# Antibody variants against a bacterial plasmid stabilization protein

The target is a bacterial plasmid stabilization system protein. Its binding site is a helical surface where positively charged side chains lie among hydrophobic ones, and the binder is an antibody Fv made of VH and VL chains. All structures and binding effects here are computed, not measured.

Target sequence: MPQLIWTPAALQDIQRLYRFLAEKDLNSAKRAVATIRHSVNILAHQPQVGRPVEEMDTEFREWPIDFGNSGYIALYHFDGHTAVLLAVRHQSEAGY

Starting design: VH: QVQLVQSGAEVKKPGASVKVSCKAFGYTFTAFSIHWVRQAPGQGLEWVGWIKPGDGNTNYAQKFQGRVTMTRDTSISTAYMELSRLRSDDTAVYYCARSLDVEDDFDIWGQGTMVTVSS VL: DIQMTQSPSSVSASVGDRVTIACRASESIDTLLNWYQQRPGKAPQLLIYAASYLESGVPSRFSGSGSGTDFTLTINSLQPEDFATYYCQQISSSQRTFGGGTKLEIK

Predicted complex (target, then binder):
Amino acid sequence: MPQLIWTPAALQDIQRLYRFLAEKDLNSAKRAVATIRHSVNILAHQPQVGRPVEEMDTEFREWPIDFGNSGYIALYHFDGHTAVLLAVRHQSEAGY
Amino acid sequence: QVQLVQSGAEVKKPGASVKVSCKAFGYTFTAFSIHWVRQAPGQGLEWVGWIKPGDGNTNYAQKFQGRVTMTRDTSISTAYMELSRLRSDDTAVYYCARSLDVEDDFDIWGQGTMVTVSS
Amino acid sequence: DIQMTQSPSSVSASVGDRVTIACRASESIDTLLNWYQQRPGKAPQLLIYAASYLESGVPSRFSGSGSGTDFTLTINSLQPEDFATYYCQQISSSQRTFGGGTKLEIK
């Protein structure tokens, strides 16, 4: 099965999202990161489960991630062989 | 391929210091923390501390505070652990392991470096 | 420091058996607990993170559960490659302490 590749940008997004939550609740920040990592794992096995992104080529997809009463969105690319995680954002953030 | 490669075995006398290296391959070195974990022969795992290669910040286990120094050289993607004033009970295999900077789930481990402290 | 107590310290079992290993924290660690498998002569390998999430490539016969102070690792239908030592690790505090380990041996 293809593996999910994390880009430097996606890793930086995780750090940013963590720091935002950690100022309020350190354990929630840790759980959020674990939830994101766990949820995107499906992309290594079923990379076409994400939805196409409007105004991008069909290889670009989004995967929603539930966390409490909110969530995150992962942007990734799948070329038929390799899934590459490009960005992660909170659902209330504007764009990438 | 993602991996961590450690320096070779060391034999030291009590009172000396040892510096173990851990070179990272196949990933963005500054995006992951490097942890050090040791295991005395026949014993369990013992956390020594971590370094964040991006900013050089460290956190050491209380037992090792004042005897351990963790550093890195980002130009060669290498982390170091130096343990001073060695005692015979410091004899152990020393592992480096990476985790996401904000998590401590060690998904990639080095092969280990045996440090033997004997007179 | 948060103390992690594993039980039993060793267990003898046969291929096909179901084994449960316990880990208890001296104070609540939420779900911030990892499990590692270490085969003889090898570096440890991450098995479970956040108490219950399987690491990629880990067989589904492994499962983790628990929150707060009491956690379990369960192996359903043991295989020959599962005979190893298992460690829990808390990541709630800045001192990332391990449990003492549970050695799983062939009966």
């Amino acid at each position: 099965m293809p593996q999910l590749i994390w880009t430097p940008a996606a890793l930086q997004d995780i750090q940013r999202l963590y720091r935002f939550l950690a100022e309020k609740d350190l354990n929630s920040a840790k759980r959020a990161v674990a939830t994101i990592r766990h949820s995107v794992n499906i992309l290594a096995h079923q990379p076409q489960v994400g939805r196409p992104v409007e105004e991008m080529d069909t290889e670009f997809r989004e995967w929603p991630i539930d966390f409490g009463n909110s969530g995150y969105i992962a942007l990734y690319h799948f070329d038929g062989h390799t899934a590459v995680l490009l960005a992660v954002r909170h659902q209330s953030e504007a764009g990438y | 391929q993602v991996q961590l490669v450690q320096s070779g075995a060391e034999v030291k006398k009590p009172g000396a210091s040892v510096k173990v290296s851990c070179k990272a391959f196949g990933y963005t070195f500054t995006a992951f923390s490097i942890h050090w974990v040791r295991q005395a022969p026949g014993q369990g795992l013992e956390w020594v501390g971590w370094i964040k290669p991006g900013d050089g910040n460290t956190n050491y286990a209380q037992k090792f505070q004042g005897r351990v120094t963790m550093t890195r050289d980002t130009s060669i993607s290498t982390a170091y652990m130096e343990l001073s004033r060695l005692r015979s009970d410091d004899t152990a295999v020393y592992y480096c392991a990476r985790s996401l900077d904000v998590e401590d789930d060690f998904d990639i481990w080095g092969q280990g470096t045996m440090v033997t402290v004997s007179s | 420091d948060i103390q992690m107590t594993q039980s039993p310290s060793s267990v003898s079992a046969s291929v096909g058996d179901r084994v449960t290993i316990a880990c208890r924290a001296s104070e609540s660690i939420d779900t911030l607990l990892n499990w590692y498998q270490q085969r003889p002569g090898k570096a440890p390998q991450l098995l479970i993170y956040a108490a219950s999430y399987l690491e990629s490539g880990v067989p589904s016969r492994f499962s983790g559960s628990g929150s707060g102070t009491d956690f379990t690792l369960t192996i359903n239908s043991l295989q020959p490659e599962d005979f190893a030592t298992y460690y829990c690790q808390q990541i709630s505090s800045s001192q990332r302490t391990f449990g003492g380990g549970t050695k799983l041996e062939i009966k």

Numbering runs sequentially along each chain, without an antibody numbering scheme. Binder residues carry a VH or VL label, and each variant is built on the running best.

## 1. VL Tyr53→Val

VL Tyr53, in CDR-L2, rests against target Ala34 and His38. The predicted effect of replacing it with valine is that binding gets much weaker. The variant has no reliable modelled pose, perhaps because valine cannot cover the surface that the ring does. The starting design remains the running best.

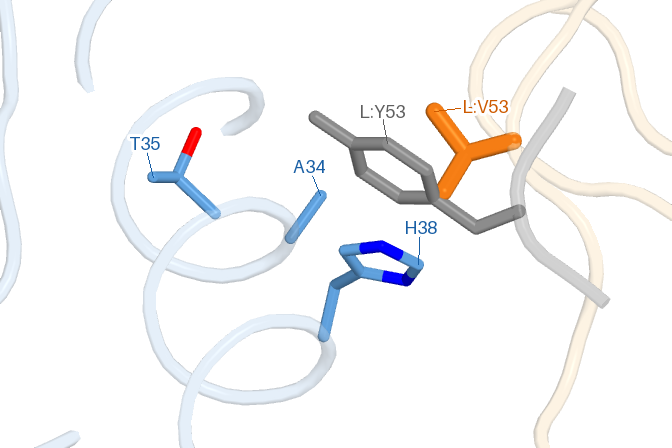
VL Tyr53→Val beside target Ala34, Thr35 and His38, with the old side chain gray, the new one orange and target residues blue. Here and below, any dashes link polar atoms that lie close in one sampled model; some don't hold up in repeat predictions, and the text doesn't count them.

## 2. VH Asp107→Ser / VL Ile91→Arg

VH Asp107, in CDR-H3, grazes target Arg37, while VL Ile91, in CDR-L3, hydrogen-bonds through its backbone to target Lys30. For this variant, the predicted strength of binding shrinks sharply, and neither replacement is kept. No dependable pose emerges. An arginine near target Lys30 could be repelled, but either replacement might be responsible.

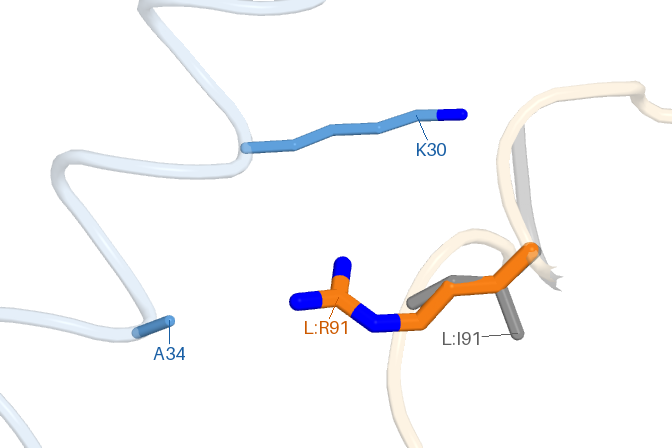
VL Ile91→Arg, overlaid on the earlier design's pose, with target Lys30 and Ala34.

## 3. VH Glu103→Lys / VH Asp107→Gln

VH Glu103, in CDR-H3, touches target Val33, hydrogen-bonds to the backbone of target Ala34 and forms a salt bridge with target Arg37, which VH Asp107 only brushes. We'd expect this variant to bind far more weakly than the running best, so it is dropped. Its placement is uncertain. Reversing a charge beside the arginine is a plausible cause, though that replacement is not tested alone.

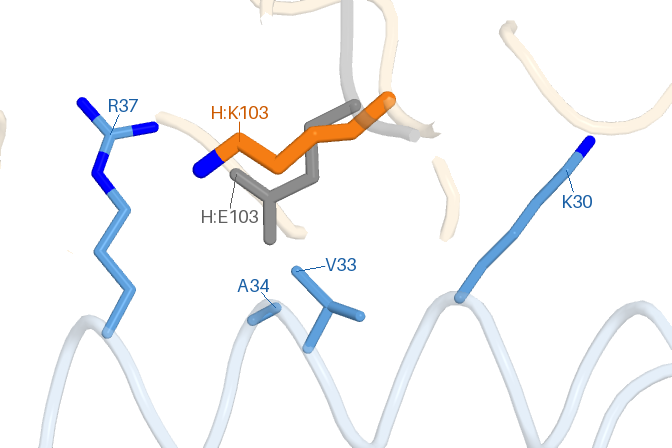
VH Glu103→Lys with target Lys30, Val33, Ala34 and Arg37.

## 4. VL Arg96→Leu

VL Arg96, in CDR-L3, makes no lasting contact with the target. The expected effect of leucine here is that binding gets stronger, and this variant becomes the running best. Leucine makes no lasting contact either, so contacts do not explain the gain. Shedding a positive charge may ease the approach to a basic site.

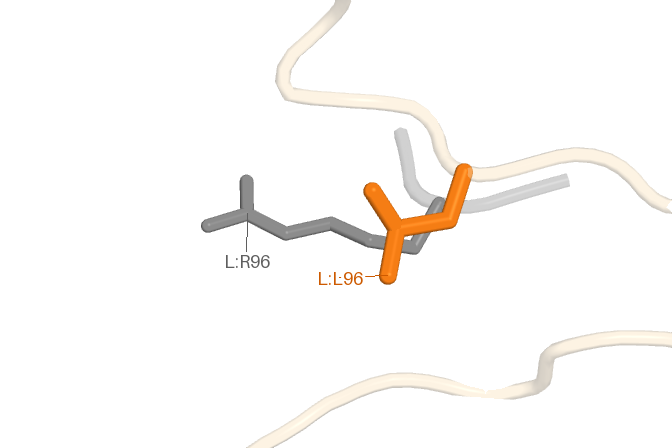
VL Arg96→Leu, with no target residue near enough to draw.

## 5. VL Tyr49→Arg

In the running best, framework residue VL Tyr49 lies against target Ala34, Arg37 and His38 and hydrogen-bonds to that histidine's backbone. With arginine, the predicted strength of binding persists at about the same level, and tyrosine stays.

The new arginine still contacts target Arg37 despite their like charges. VH Asp105 and VL Glu55 lose their salt bridges to that residue, while VH Glu103 gains packing against it and VH Leu100 meets target Leu11. These changes may roughly cancel.

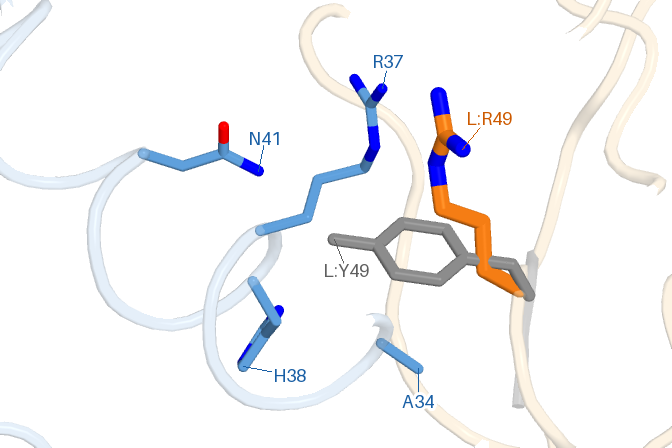
VL Tyr49→Arg with target Ala34, Arg37, His38 and Asn41.

## 6. VL Tyr53→Glu

Glutamate replaces the VL Tyr53 ring that covers target Ala34 and His38. We'd expect binding to be much weaker than the running best's, and the variant is set aside. It yields no trustworthy pose. Even on a basic target, negative charge appears to be a poor substitute for this ring's packing.

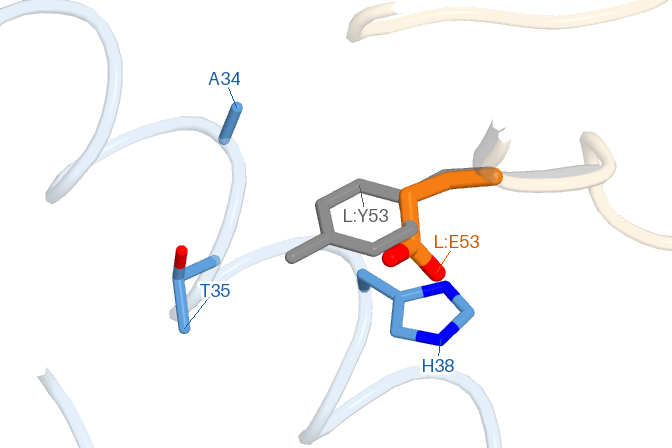
VL Tyr53→Glu, overlaid on the earlier design's pose, with target Ala34, Thr35 and His38.

## 7. VL Leu32→Phe

VL Leu32, in CDR-L1, contacts target Asn27 and Lys30. The predicted effect of phenylalanine is that binding gets stronger, and the replacement joins VL Leu96 in the running best. The ring keeps those contacts and also reaches target Arg31. Lysine and arginine have long hydrocarbon stems, which probably suit a broad, flat partner.

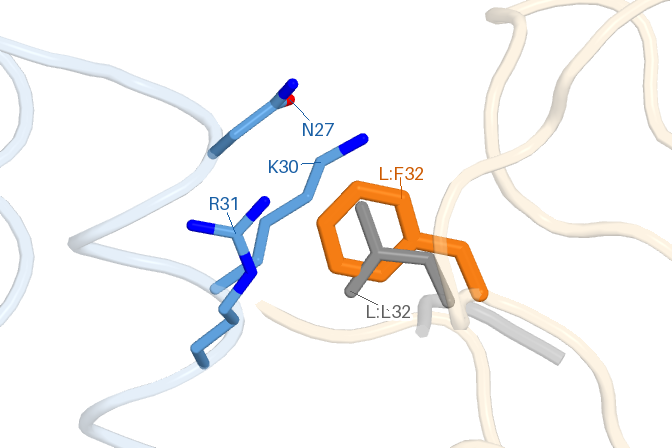
VL Leu32→Phe with target Asn27, Lys30 and Arg31.

## 8. VH Ala31→Leu / VH Glu103→Asp

VH Ala31, in CDR-H1, now only skims target Leu11 and Gln15, while VH Glu103 touches target Val33 and pairs with target Arg37. For this variant, the predicted strength of binding grows, and both replacements are carried forward.

VH Leu31 settles against target Pro8 and Leu11, and VH Asp103 keeps the salt bridge but gives up the valine contact. Added hydrophobic packing may explain the gain, though neither replacement can be credited separately.

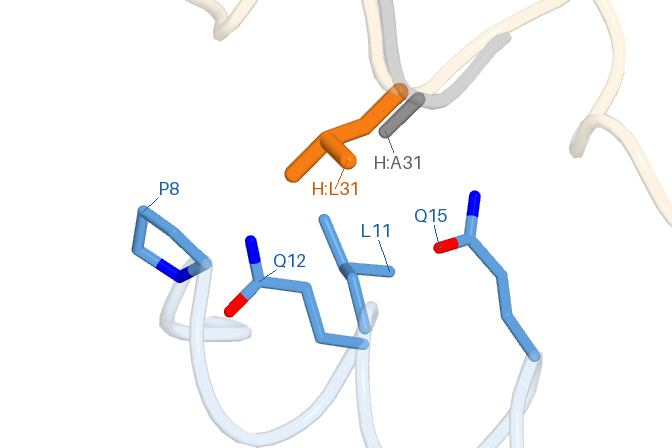
VH Ala31→Leu with target Pro8, Leu11, Gln12 and Gln15.

## 9. VL Tyr53→Ser

Serine takes the place of VL Tyr53 over target Ala34 and His38. We'd expect binding to be far weaker than the running best's, so tyrosine is retained. Serine touches and hydrogen-bonds to target His38 but misses the alanine, and VL Tyr49 loses its packing against the histidine. The hydrogen bond apparently cannot repay the lost surface.

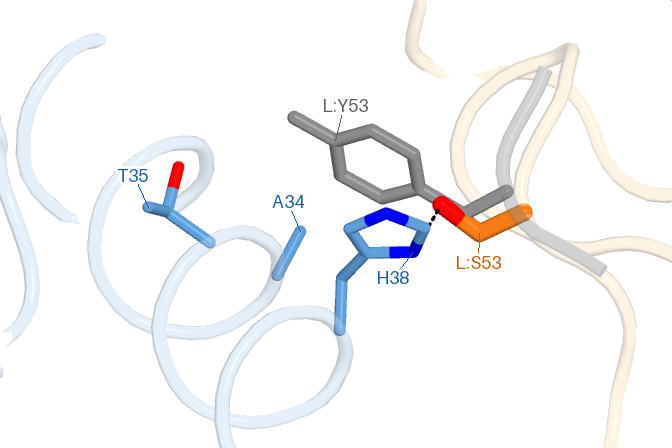
VL Tyr53→Ser with target Ala34, Thr35 and His38.

## 10. VH Val102→Pro

VH Val102, in CDR-H3, nestles among target Gln15, Tyr18 and Val33. The modelled effect of proline is that binding gets weaker, and valine stays.

Proline holds no steady contact, and VH Asp103 loses its salt bridge to target Arg37. VH Leu100 now meets target Ile14 and Gln15, and the VH Leu31 backbone hydrogen-bonds to that glutamine. Proline's constrained backbone may reshape the loop at a cost these additions do not cover.

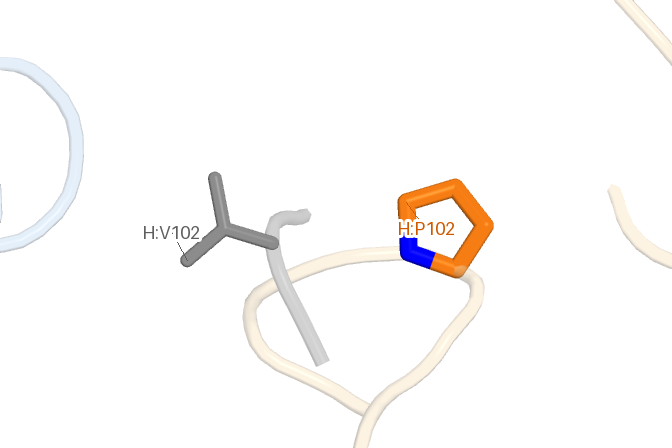
VH Val102→Pro, with the old binder overlaid on the new pose and no target residue near enough to draw.

## 11. VH Leu31→Ile / VL Tyr49→Glu

VH Leu31 contacts target Pro8 and Leu11, while VL Tyr49 spans target Ala34, Arg37 and His38. For this variant, the computed strength of binding shrinks greatly, and the running best is unchanged.

Isoleucine retains only target Leu11. Glutamate hardly reaches target Arg37, and VL Glu55 loses its salt bridge there. Packing thins at both positions, so either or both may account for the drop.

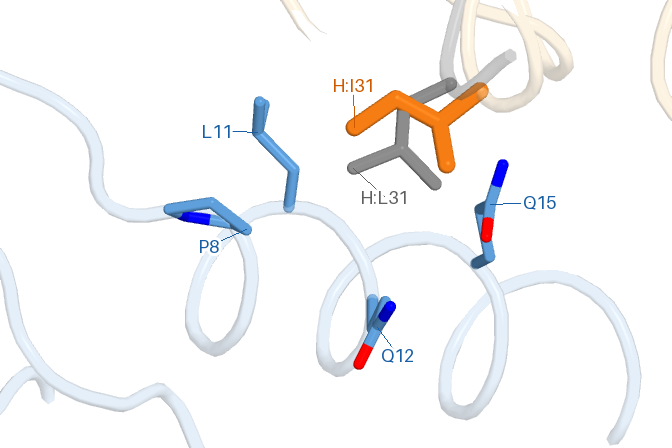
VH Leu31→Ile with target Pro8, Leu11, Gln12 and Gln15.

## 12. VL Tyr53→Asn

Asparagine replaces VL Tyr53 against target Ala34 and His38. We'd expect binding to be weaker than the running best's, and the replacement is not kept. Only the histidine contact survives. The penalty is milder than with valine, glutamate or serine, possibly because a flat, neutral amide partly imitates the ring.

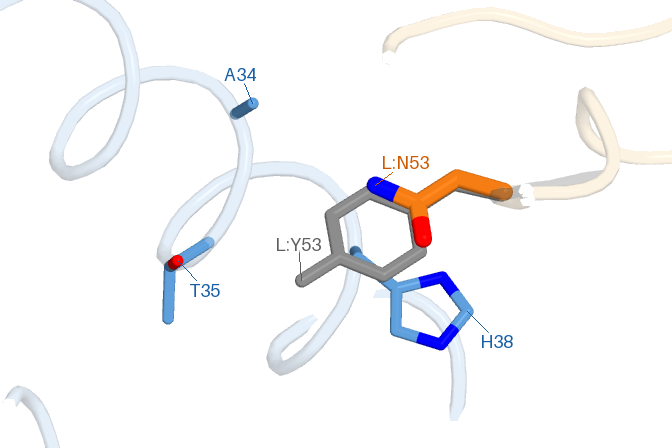
VL Tyr53→Asn with target Ala34, Thr35 and His38.

## 13. VL Phe32→Leu

VL Phe32, lying along target Asn27, Lys30 and Arg31, returns to leucine. The expected effect is that binding gets weaker, so phenylalanine stays. The contact with target Arg31 disappears, which supports the inference that the ring's extra reach matters.

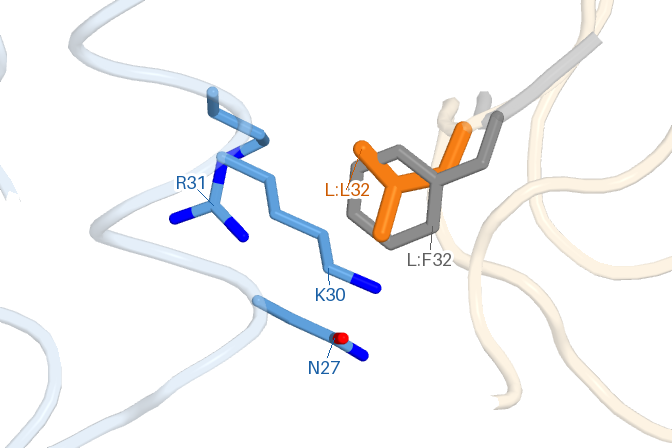
VL Phe32→Leu with target Asn27, Lys30 and Arg31.

## 14. VL Phe32→Tyr / VL Tyr53→Asn

VL Phe32 touches target Asn27, Lys30 and Arg31, and VL Tyr53 touches target Ala34 and His38. For this variant, the predicted strength of binding shrinks steeply, and it is discarded. No reliable pose is found. The loss exceeds that of VL Tyr53→Asn alone, suggesting that the added hydroxyl at VL position 32 is unwelcome, at least in this combination.

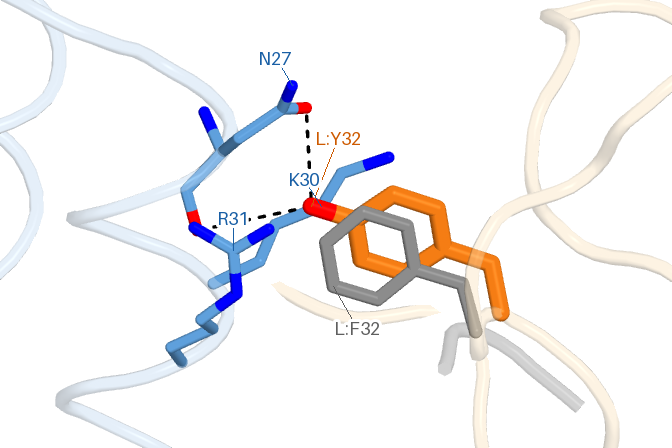
VL Phe32→Tyr with target Asn27, Lys30 and Arg31.

## 15. VL Tyr49→Leu

VL Tyr49 covers target Ala34, Arg37 and His38 and hydrogen-bonds to the histidine's backbone. With leucine, we'd expect binding to be weaker than the running best's, so tyrosine remains. Leucine reaches only target Ala34, although VH Asp107 gains a salt bridge to target Arg37. Since arginine is tolerated here, being long enough to lie against target Arg37 may matter more than being aromatic.

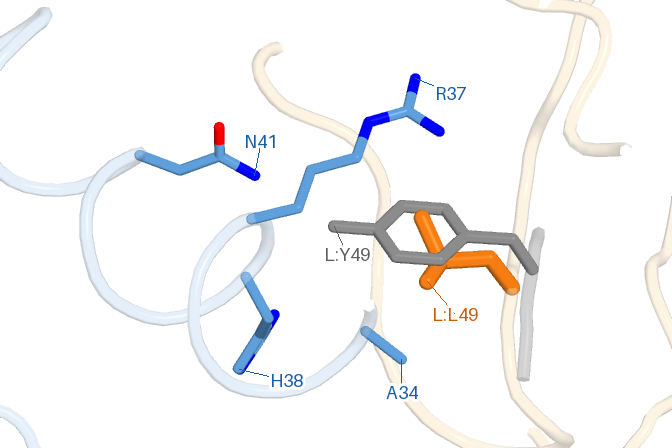
VL Tyr49→Leu with target Ala34, Arg37, His38 and Asn41.

## The final design and what the target wants

The best design overall is variant 8, which carries VH Ala31→Leu / VH Glu103→Asp / VL Leu32→Phe / VL Arg96→Leu. Its interface is modelled with confidence, and it is predicted to bind far more strongly than the start.

Final design: VH: QVQLVQSGAEVKKPGASVKVSCKAFGYTFTLFSIHWVRQAPGQGLEWVGWIKPGDGNTNYAQKFQGRVTMTRDTSISTAYMELSRLRSDDTAVYYCARSLDVDDDFDIWGQGTMVTVSS VL: DIQMTQSPSSVSASVGDRVTIACRASESIDTFLNWYQQRPGKAPQLLIYAASYLESGVPSRFSGSGSGTDFTLTINSLQPEDFATYYCQQISSSQLTFGGGTKLEIK

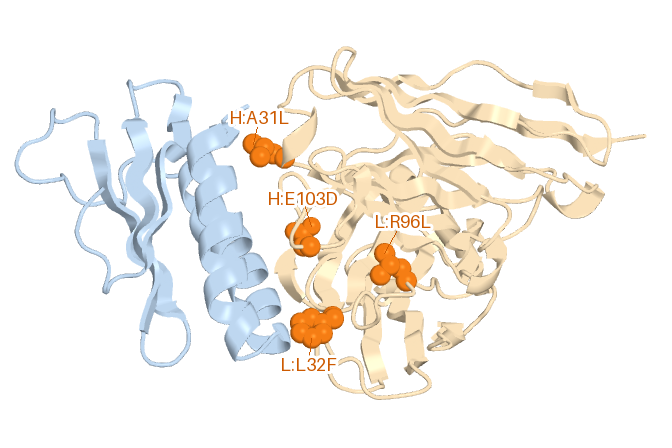
The whole final complex, with the target pale blue, the binder pale orange and side chains that differ from the start as orange spheres.

The predictions favor broad side chains along the target's helical stretch from Asn27 to His38. VL Tyr53 outperforms every alternative tried, and VL Phe32 is preferred to leucine. VL position 49 seems to need reach, which tyrosine or arginine supplies. Hydrophobic packing continues with VH Val102 against target Tyr18 and Val33, and with VH Leu31 and VH Phe32 against target Leu11, though the benefit of VH Leu31 is seen only together with VH Asp103.

The favored design also complements the target's positive charges. VH Asp103, VH Asp105 and VL Glu55 pair with target Arg37, VL Asp30 pairs with target Arg31, and the backbones of VL Ile91 and VL Ser92 hold target Lys30. Away from direct contact, VL position 96 does better with leucine than arginine.

The predictions argue against proline at VH position 102 and against trading the VL rings for smaller side chains, even acidic ones. On the less certain evidence of paired replacements, they also disfavor positive charge at VH position 103 or VL position 91, and tyrosine at VL position 32.